# Fitting a minibinder to the sheet of a DUF4245 protein

The surface in play is a β-sheet and its flanking loops, where hydrophobic side chains sit among many acidic ones. It belongs to a DUF4245 domain-containing protein from Evansella, and an 85-residue minibinder covers it.

Target sequence, possibly one domain of the protein: MTFNQAVRELPFPVLLPDDLPEGWEIAETVYDEELLVVSYDTGDGGRIELVQDQNIQGLELYTLRNYIISGSTSQDLIESGITIQEFSDFIGELISFDEPVPTIQYTFVKKKNLFGSLENIPVYQVIGKEATLGDIRKFTERLEAVPQ

Starting binder: MKKSAKVINKYYLPSLGLDVYEFSDGSLLINGERFKVSKEDREEFLKEVKKLQSLVKKGKEKSKKAKKTEKRIFNLLKRFYRRYR

In silico complex, binder last:
Amino acid sequence: MTFNQAVRELPFPVLLPDDLPEGWEIAETVYDEELLVVSYDTGDGGRIELVQDQNIQGLELYTLRNYIISGSTSQDLIESGITIQEFSDFIGELISFDEPVPTIQYTFVKKKNLFGSLENIPVYQVIGKEATLGDIRKFTERLEAVPQ
Amino acid sequence: MKKSAKVINKYYLPSLGLDVYEFSDGSLLINGERFKVSKEDREEFLKEVKKLQSLVKKGKEKSKKAKKTEKRIFNLLKRFYRRYR
Repeated sequence: MTFNQAVRELPFPVLLPDDLPEGWEIAETVYDEELLVVSYDTGDGGRIELVQDQNIQGLELYTLRNYIISGSTSQDLIESGITIQEFSDFIGELISFDEPVPTIQYTFVKKKNLFGSLENIPVYQVIGKEATLGDIRKFTERLEAVPQ
Repeated sequence: MKKSAKVINKYYLPSLGLDVYEFSDGSLLINGERFKVSKEDREEFLKEVKKLQSLVKKGKEKSKKAKKTEKRIFNLLKRFYRRYR
């Protein structure tokens, strides 16, 4: 299986950036029939992992929908240190941790997908390692669906 | 562009913010980063991962045993960064 075959055959819409921010480059690709991960170097020592797997767990979809409707977040997320974040057409949850390396993890969906059946909607992750929230924003806002 | 190994198991640990993918070639992908770990390190890590999942399934995620297991998983991940990165 090649990368292009994996992109074509994955059972969910694949996102890839239209272009990369200046100085960024692809570091690694990992793929099979169910998973696509592309890793990028940010040019100033950071790393971005784009993880695409239909079965990513732990995202509170009803909470994200309610946030779009009312602007309210859940008390449980606040107490857990989880931030709701929108970037362009996406909405998701940010979690940060300092070890083993400083990490910002953004797990997200397309906003429009929250207003139909929540069964089997695609969930995506962008994970910044030694990268800023601005790096994650720049990367995530470049993501587009690839023709399959 | 070479054949890639297949995912043979997936382990989701939302309490730790970790997603773990086990590949047929013995490597582990953990929060997007692939580690080509030794057989011994892989077995040690996955043993703790499975133990934590079992405890969570039993409703014991806040138990002393679960917290000890979480700490072991975290320390093993630190070892992977030291040994394989």

Every structure and outcome here is a computed prediction, with no binding measured. Each design is built on, and compared with, the current lead, initially the starting binder. Mutations are always in the binder.

## 1. Glu33→Gln/Phe74→Leu

Binder Glu33 forms a salt bridge with target Lys129, close to the like-charged target Glu49. Phe74 grazes target Glu99 and Pro100. With both mutations installed, the binder is predicted to be far inferior.

No reliable pose emerges. Losing the salt bridge may be responsible, but the two changes cannot be separated.

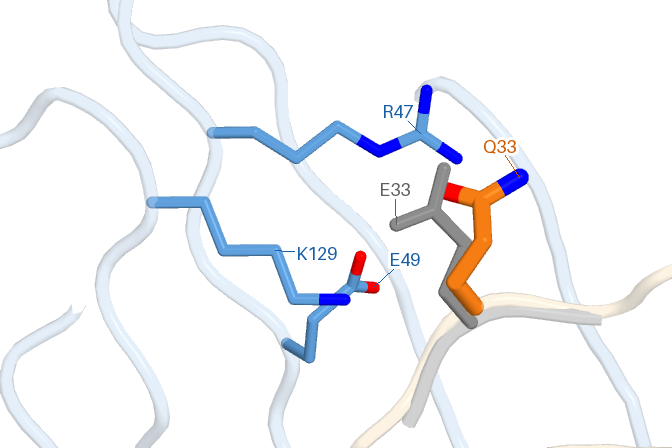
Glu33→Gln overlaid on the lead's pose near target Arg47, Glu49 and Lys129, with the old side chain gray, the new one orange and target residues blue. Only one of the repeated predictions is pictured each time, with dashes for its possible hydrogen bonds; some don't hold up in repeat predictions, and the text doesn't count them.

## 2. Asp19→Gln

Asp19 hydrogen-bonds to target Gln125. Predicted binding after the mutation is stronger, and this becomes the current lead.

Gln19 keeps the bond, while a few contacts elsewhere disappear. The contacts don't explain the gain, though shedding a negative charge may suit this acidic target.

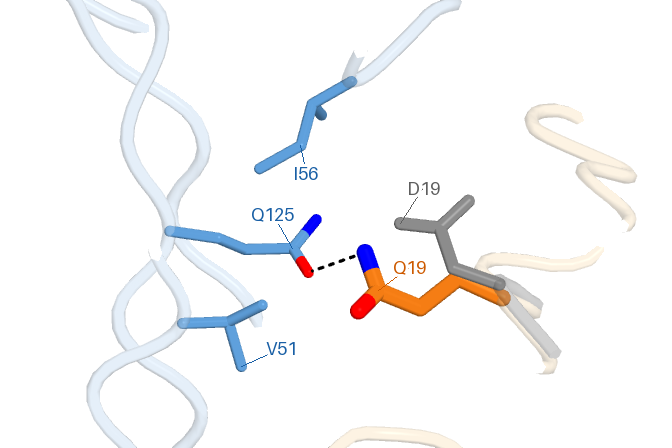
Asp19→Gln beside target Val51, Ile56 and Gln125.

## 3. Leu16→Val/Phe23→Tyr

Leu16 brushes target Phe97, and Phe23 packs against target Val30. Modelled binding is greatly diminished by this pair.

Val16 makes only glancing contact, Tyr23 merely skims target Val30 and Leu35, and binder Val7 loses its backbone bond to target Asp32. A hydroxyl may sit poorly on this greasy patch, although Val16 could share the blame.

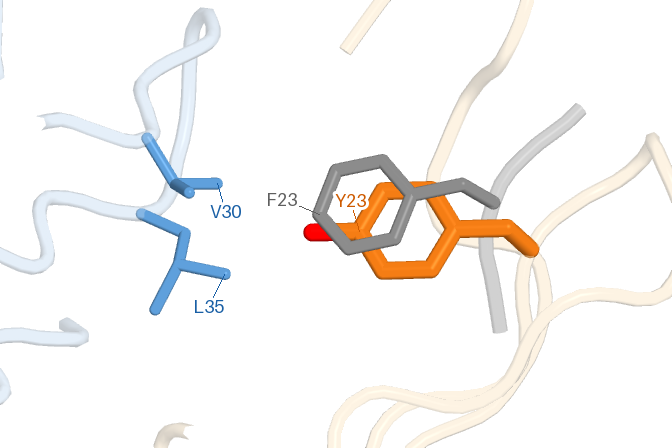
Phe23→Tyr beside target Val30 and Leu35.

## 4. Tyr21→Ile/Arg34→Tyr

Tyr21 rests on target Leu35 and Asp53, hydrogen-bonding to the latter. Arg34 lightly touches target Glu28 and Val30. When these mutations are applied, the interaction is expected to weaken sharply.

The model cannot place the binder with confidence. Isoleucine lacks tyrosine's reach and hydroxyl, and the lost arginine charge may also matter.

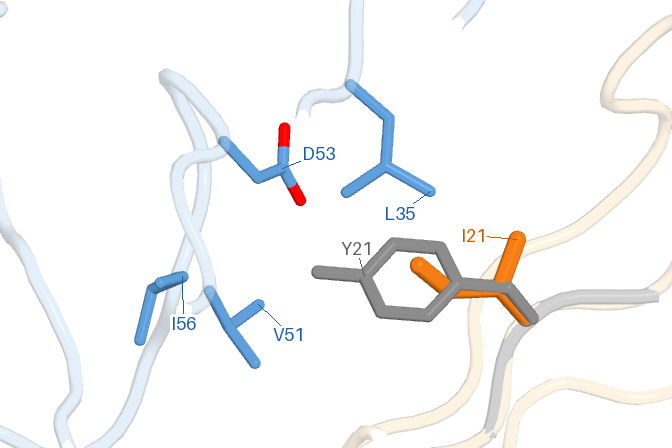
Tyr21→Ile overlaid on the lead's pose near target Leu35, Val51, Asp53 and Ile56.

## 5. Tyr81→Phe

Tyr81, on the binder's second helix, lies against target Pro100 and Val101. With phenylalanine here, predicted binding gets much worse.

Removing just the hydroxyl leaves no dependable pose. Tyr81 hydrogen-bonds to target Lys129 in the starting model, so that polar link may matter, although it is not seen in every model.

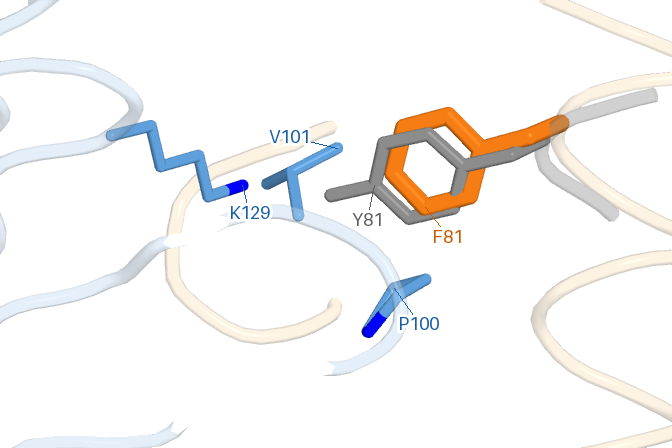
Tyr81→Phe with target Pro100, Val101 and Lys129.

## 6. Lys2→Ser/Ala5→Leu

Neither Lys2 nor Ala5, both in the first strand, has a steady target contact. With the pair installed, the model predicts a superior binder, which becomes the current lead.

Leu5 packs on target Val30, while Ser2 touches the target only lightly. Binder Met1, Lys3 and Leu5 now make backbone-to-backbone hydrogen bonds along target Thr29 and Tyr31. The binder effectively extends the target's sheet, which probably explains the gain, though neither mutation can claim it alone.

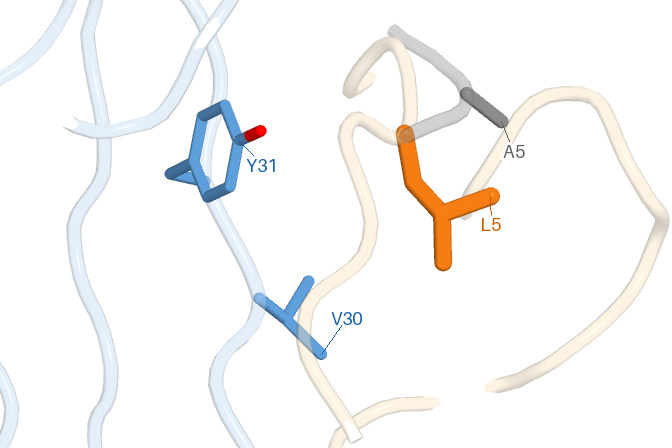
Ala5→Leu beside target Val30 and Tyr31.

## 7. Ile30→Lys/Lys78→Met

Ile30 bonds through its backbone to target Lys129. Lys78 pairs with target Glu99 and leans on target Pro100. Computed binding after these mutations is far weaker.

No convincing pose remains. One change brings positive charge near a target lysine and the other removes a salt bridge, so either could hurt.

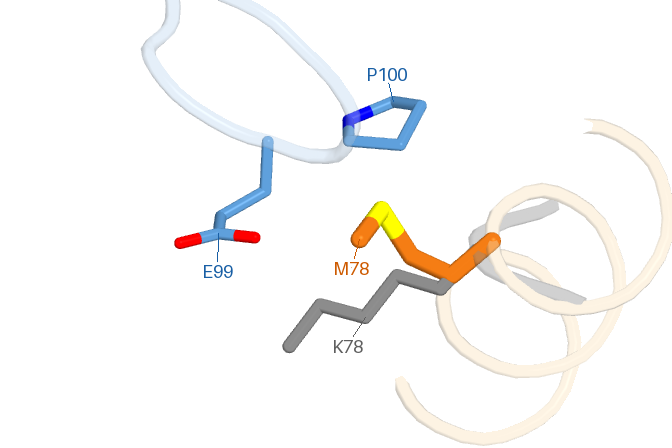
Lys78→Met overlaid on the lead's pose near target Glu99 and Pro100.

## 8. Met1→Lys/Lys10→Met

Binder Met1 makes backbone bonds with target Ala27 and Thr29, while Lys10 forms salt bridges with target Glu34 and Asp53. Predicted binding is severely reduced by the swap.

The binder's placement becomes uncertain. Lysine can still make backbone bonds at position 1, so the lost charge at position 10 is the likelier, though unproven, cause.

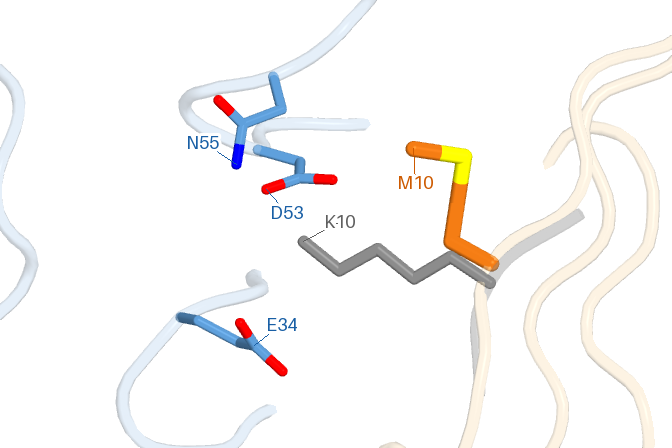
Lys10→Met overlaid on the lead's pose near target Glu34, Asp53 and Asn55.

## 9. Leu5→Thr/Tyr12→His

Leu5 sits on target Val30 and bonds to the backbone of target Tyr31; Tyr12 packs on target Gln57. With both replaced, the model suggests that binding should weaken.

The smaller replacements only graze the target, and binder Lys3 loses its backbone bonds. Leucine may help hold the paired strand in place, but His12 clouds that reading.

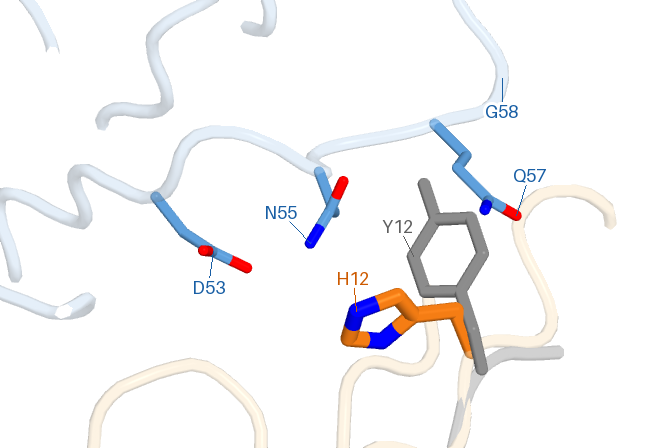
Tyr12→His near target Asp53, Asn55, Gln57 and Gly58.

## 10. Lys10→Asp/Gly32→Ala

Lys10 bridges target Glu34 and Asp53, and binder Gly32 lies lightly over the sheet near target Val37 and Glu49. For this pair, predicted binding gets much worse.

Asp10 has no lasting contact, and Ala32 presses on target Glu49. An acid facing two acids is probably repelled, though the added methyl could also crowd the interface.

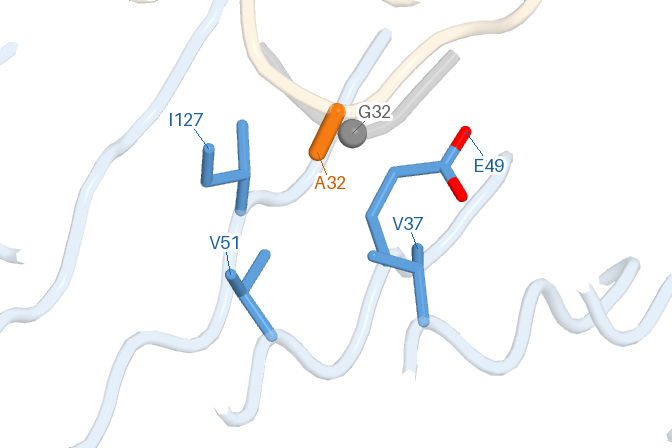
Gly32→Ala near target Val37, Glu49, Val51 and Ile127.

## 11. Arg85→Ser

Arg85, at the binder's C-terminus, forms a salt bridge with target Glu130. Serine here is predicted to make an inferior binder.

Ser85 finds no steady partner, and binder Ile30 and Tyr81 both lose hydrogen bonds to target Lys129. The arginine seems to steady this whole corner.

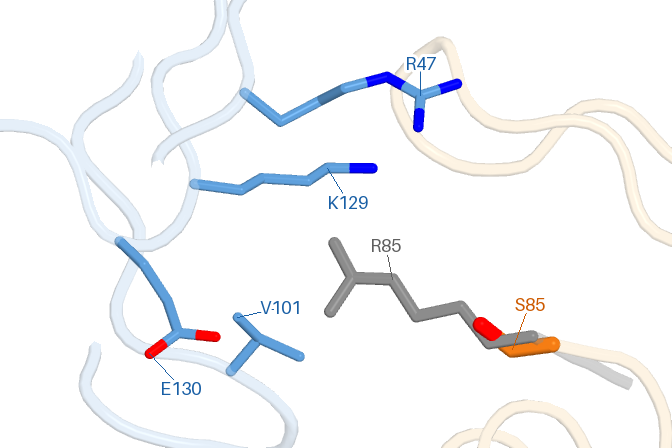
Arg85→Ser near target Arg47, Val101, Lys129 and Glu130.

## 12. Glu33→Asp

Binder Glu33 pairs with target Lys129 beside target Glu49. Modelled binding after shortening it is weaker.

Asp33 keeps both the salt bridge and the like-charged neighbor, but binder Ile30 loses its backbone bond to target Lys129. Charge alone appears insufficient; glutamate's extra length may let the surrounding residues settle.

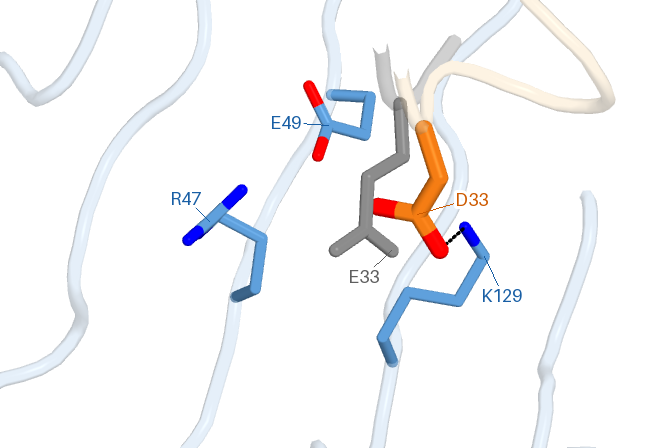
Glu33→Asp with target Arg47, Glu49 and Lys129.

## 13. Lys3→Gly/Leu77→Met

Lys3 makes backbone bonds with target Thr29 and Tyr31, and Leu77 rests on target Pro100. Predicted binding is essentially unaffected by these mutations, so the current lead stays.

Gly3 keeps the bonds, which need no side chain, and Met77 offers the proline a similar hydrophobic surface.

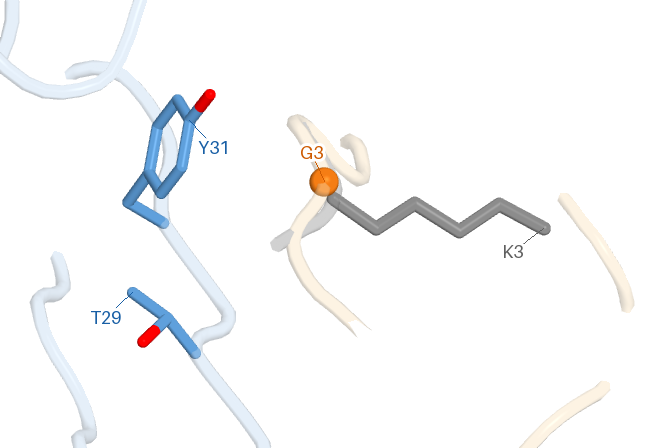
Lys3→Gly alongside target Thr29 and Tyr31.

## 14. Ser4→Ile

Ser4 packs against target Tyr31. When isoleucine replaces it, binding is expected to weaken.

Ile4 reaches target Met1 as well as Tyr31, while binder Arg34 slips off target Glu28. The added bulk may shift the binder, but the contacts give no clear cause.

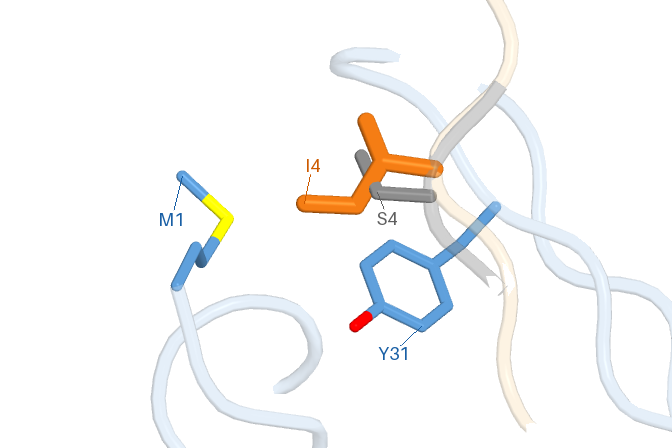
Ser4→Ile beside target Met1 and Tyr31.

## 15. Ser2→Ile

Ser2 skims target Phe3, Thr29 and Tyr31. With isoleucine there, computed binding gets worse.

Ile2 packs against all three, but binder Ser4 loses target Tyr31, and binder Val7 loses its hold on target Asp32 and Leu35. Better local packing apparently costs contacts farther along the chain.

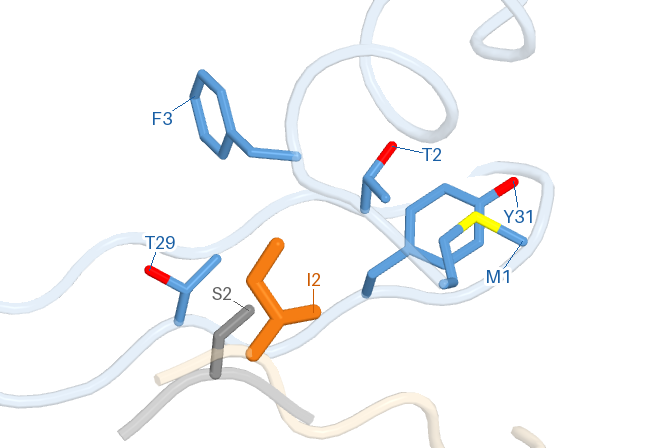
Ser2→Ile near target Met1, Phe3, Thr29 and Tyr31.

## 16. Tyr21→Lys

Tyr21 covers target Leu35 and hydrogen-bonds to target Asp53. With lysine installed, the prediction is a far inferior binder.

No trustworthy pose is found, despite the nearby acids. Together with the isoleucine design, this suggests a need for tyrosine's ring and hydroxyl.

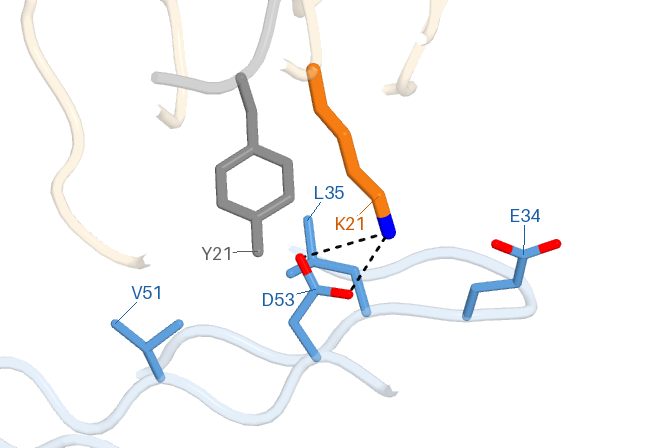
Tyr21→Lys with target Glu34, Leu35, Val51 and Asp53.

## 17. Glu33→His

Binder Glu33 holds target Lys129 by a salt bridge. Predicted binding after the change to histidine is much weaker.

His33 only brushes target Glu49 and Lys129, and the links from binder Ile30 and Arg85 vanish. Both largely neutral replacements fare worse than aspartate, suggesting that the negative charge is worth its proximity to target Glu49.

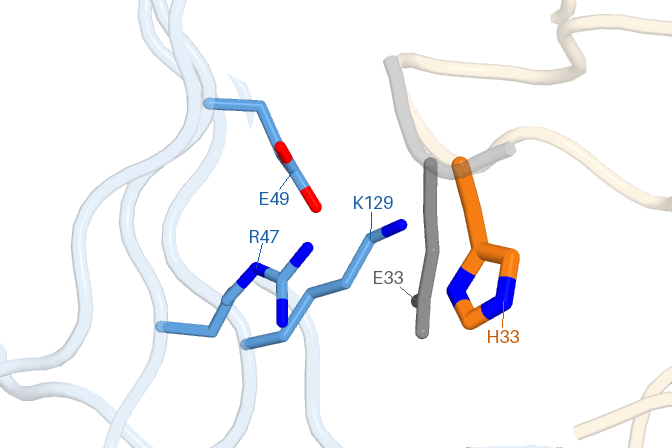
Glu33→His with target Arg47, Glu49 and Lys129.

## 18. Gly17→Ile

Gly17 makes a backbone hydrogen bond to target Gln105. Modelled binding is enhanced by the mutation, making this the current lead.

Ile17 gives up that bond and packs on target Ile95 and Phe97. It likely buries a hydrophobic patch that glycine leaves uncovered.

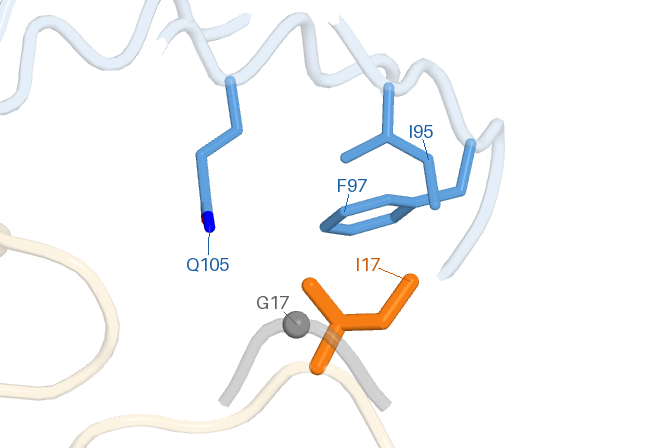
Gly17→Ile near target Ile95, Phe97 and Gln105.

## What this target wants

The best design overall carries Lys2→Ser/Ala5→Leu/Gly17→Ile/Asp19→Gln. It has a confidently modelled interface and is predicted to bind far better than the starting binder.

Final sequence: MSKSLKVINKYYLPSLILQVYEFSDGSLLINGERFKVSKEDREEFLKEVKKLQSLVKKGKEKSKKAKKTEKRIFNLLKRFYRRYR

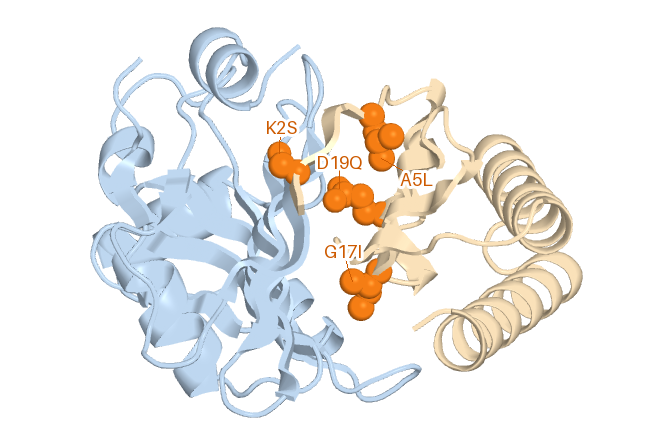
The final complex, with the target pale blue, the binder pale orange and side chains that differ from the start as orange spheres.

The predictions favor a first strand paired with target Thr29 and Tyr31, with small residues at binder positions 2 and 4. Hydrophobic bulk fits best where Leu5 and Phe23 meet target Val30, and where Ile17 meets target Ile95 and Phe97. Binder positions 21 and 81 favor tyrosine, which offers both packing and a hydrogen bond, and position 19 prefers glutamine to aspartate.

The models also favor matched charges: binder Glu33 against target Lys129, Arg85 against target Glu130 and, on evidence from paired mutations only, Lys10 against target Glu34 and Asp53. They argue against neutralizing those charges, shortening binder Glu33, replacing either tyrosine, or putting isoleucine at position 2 or 4.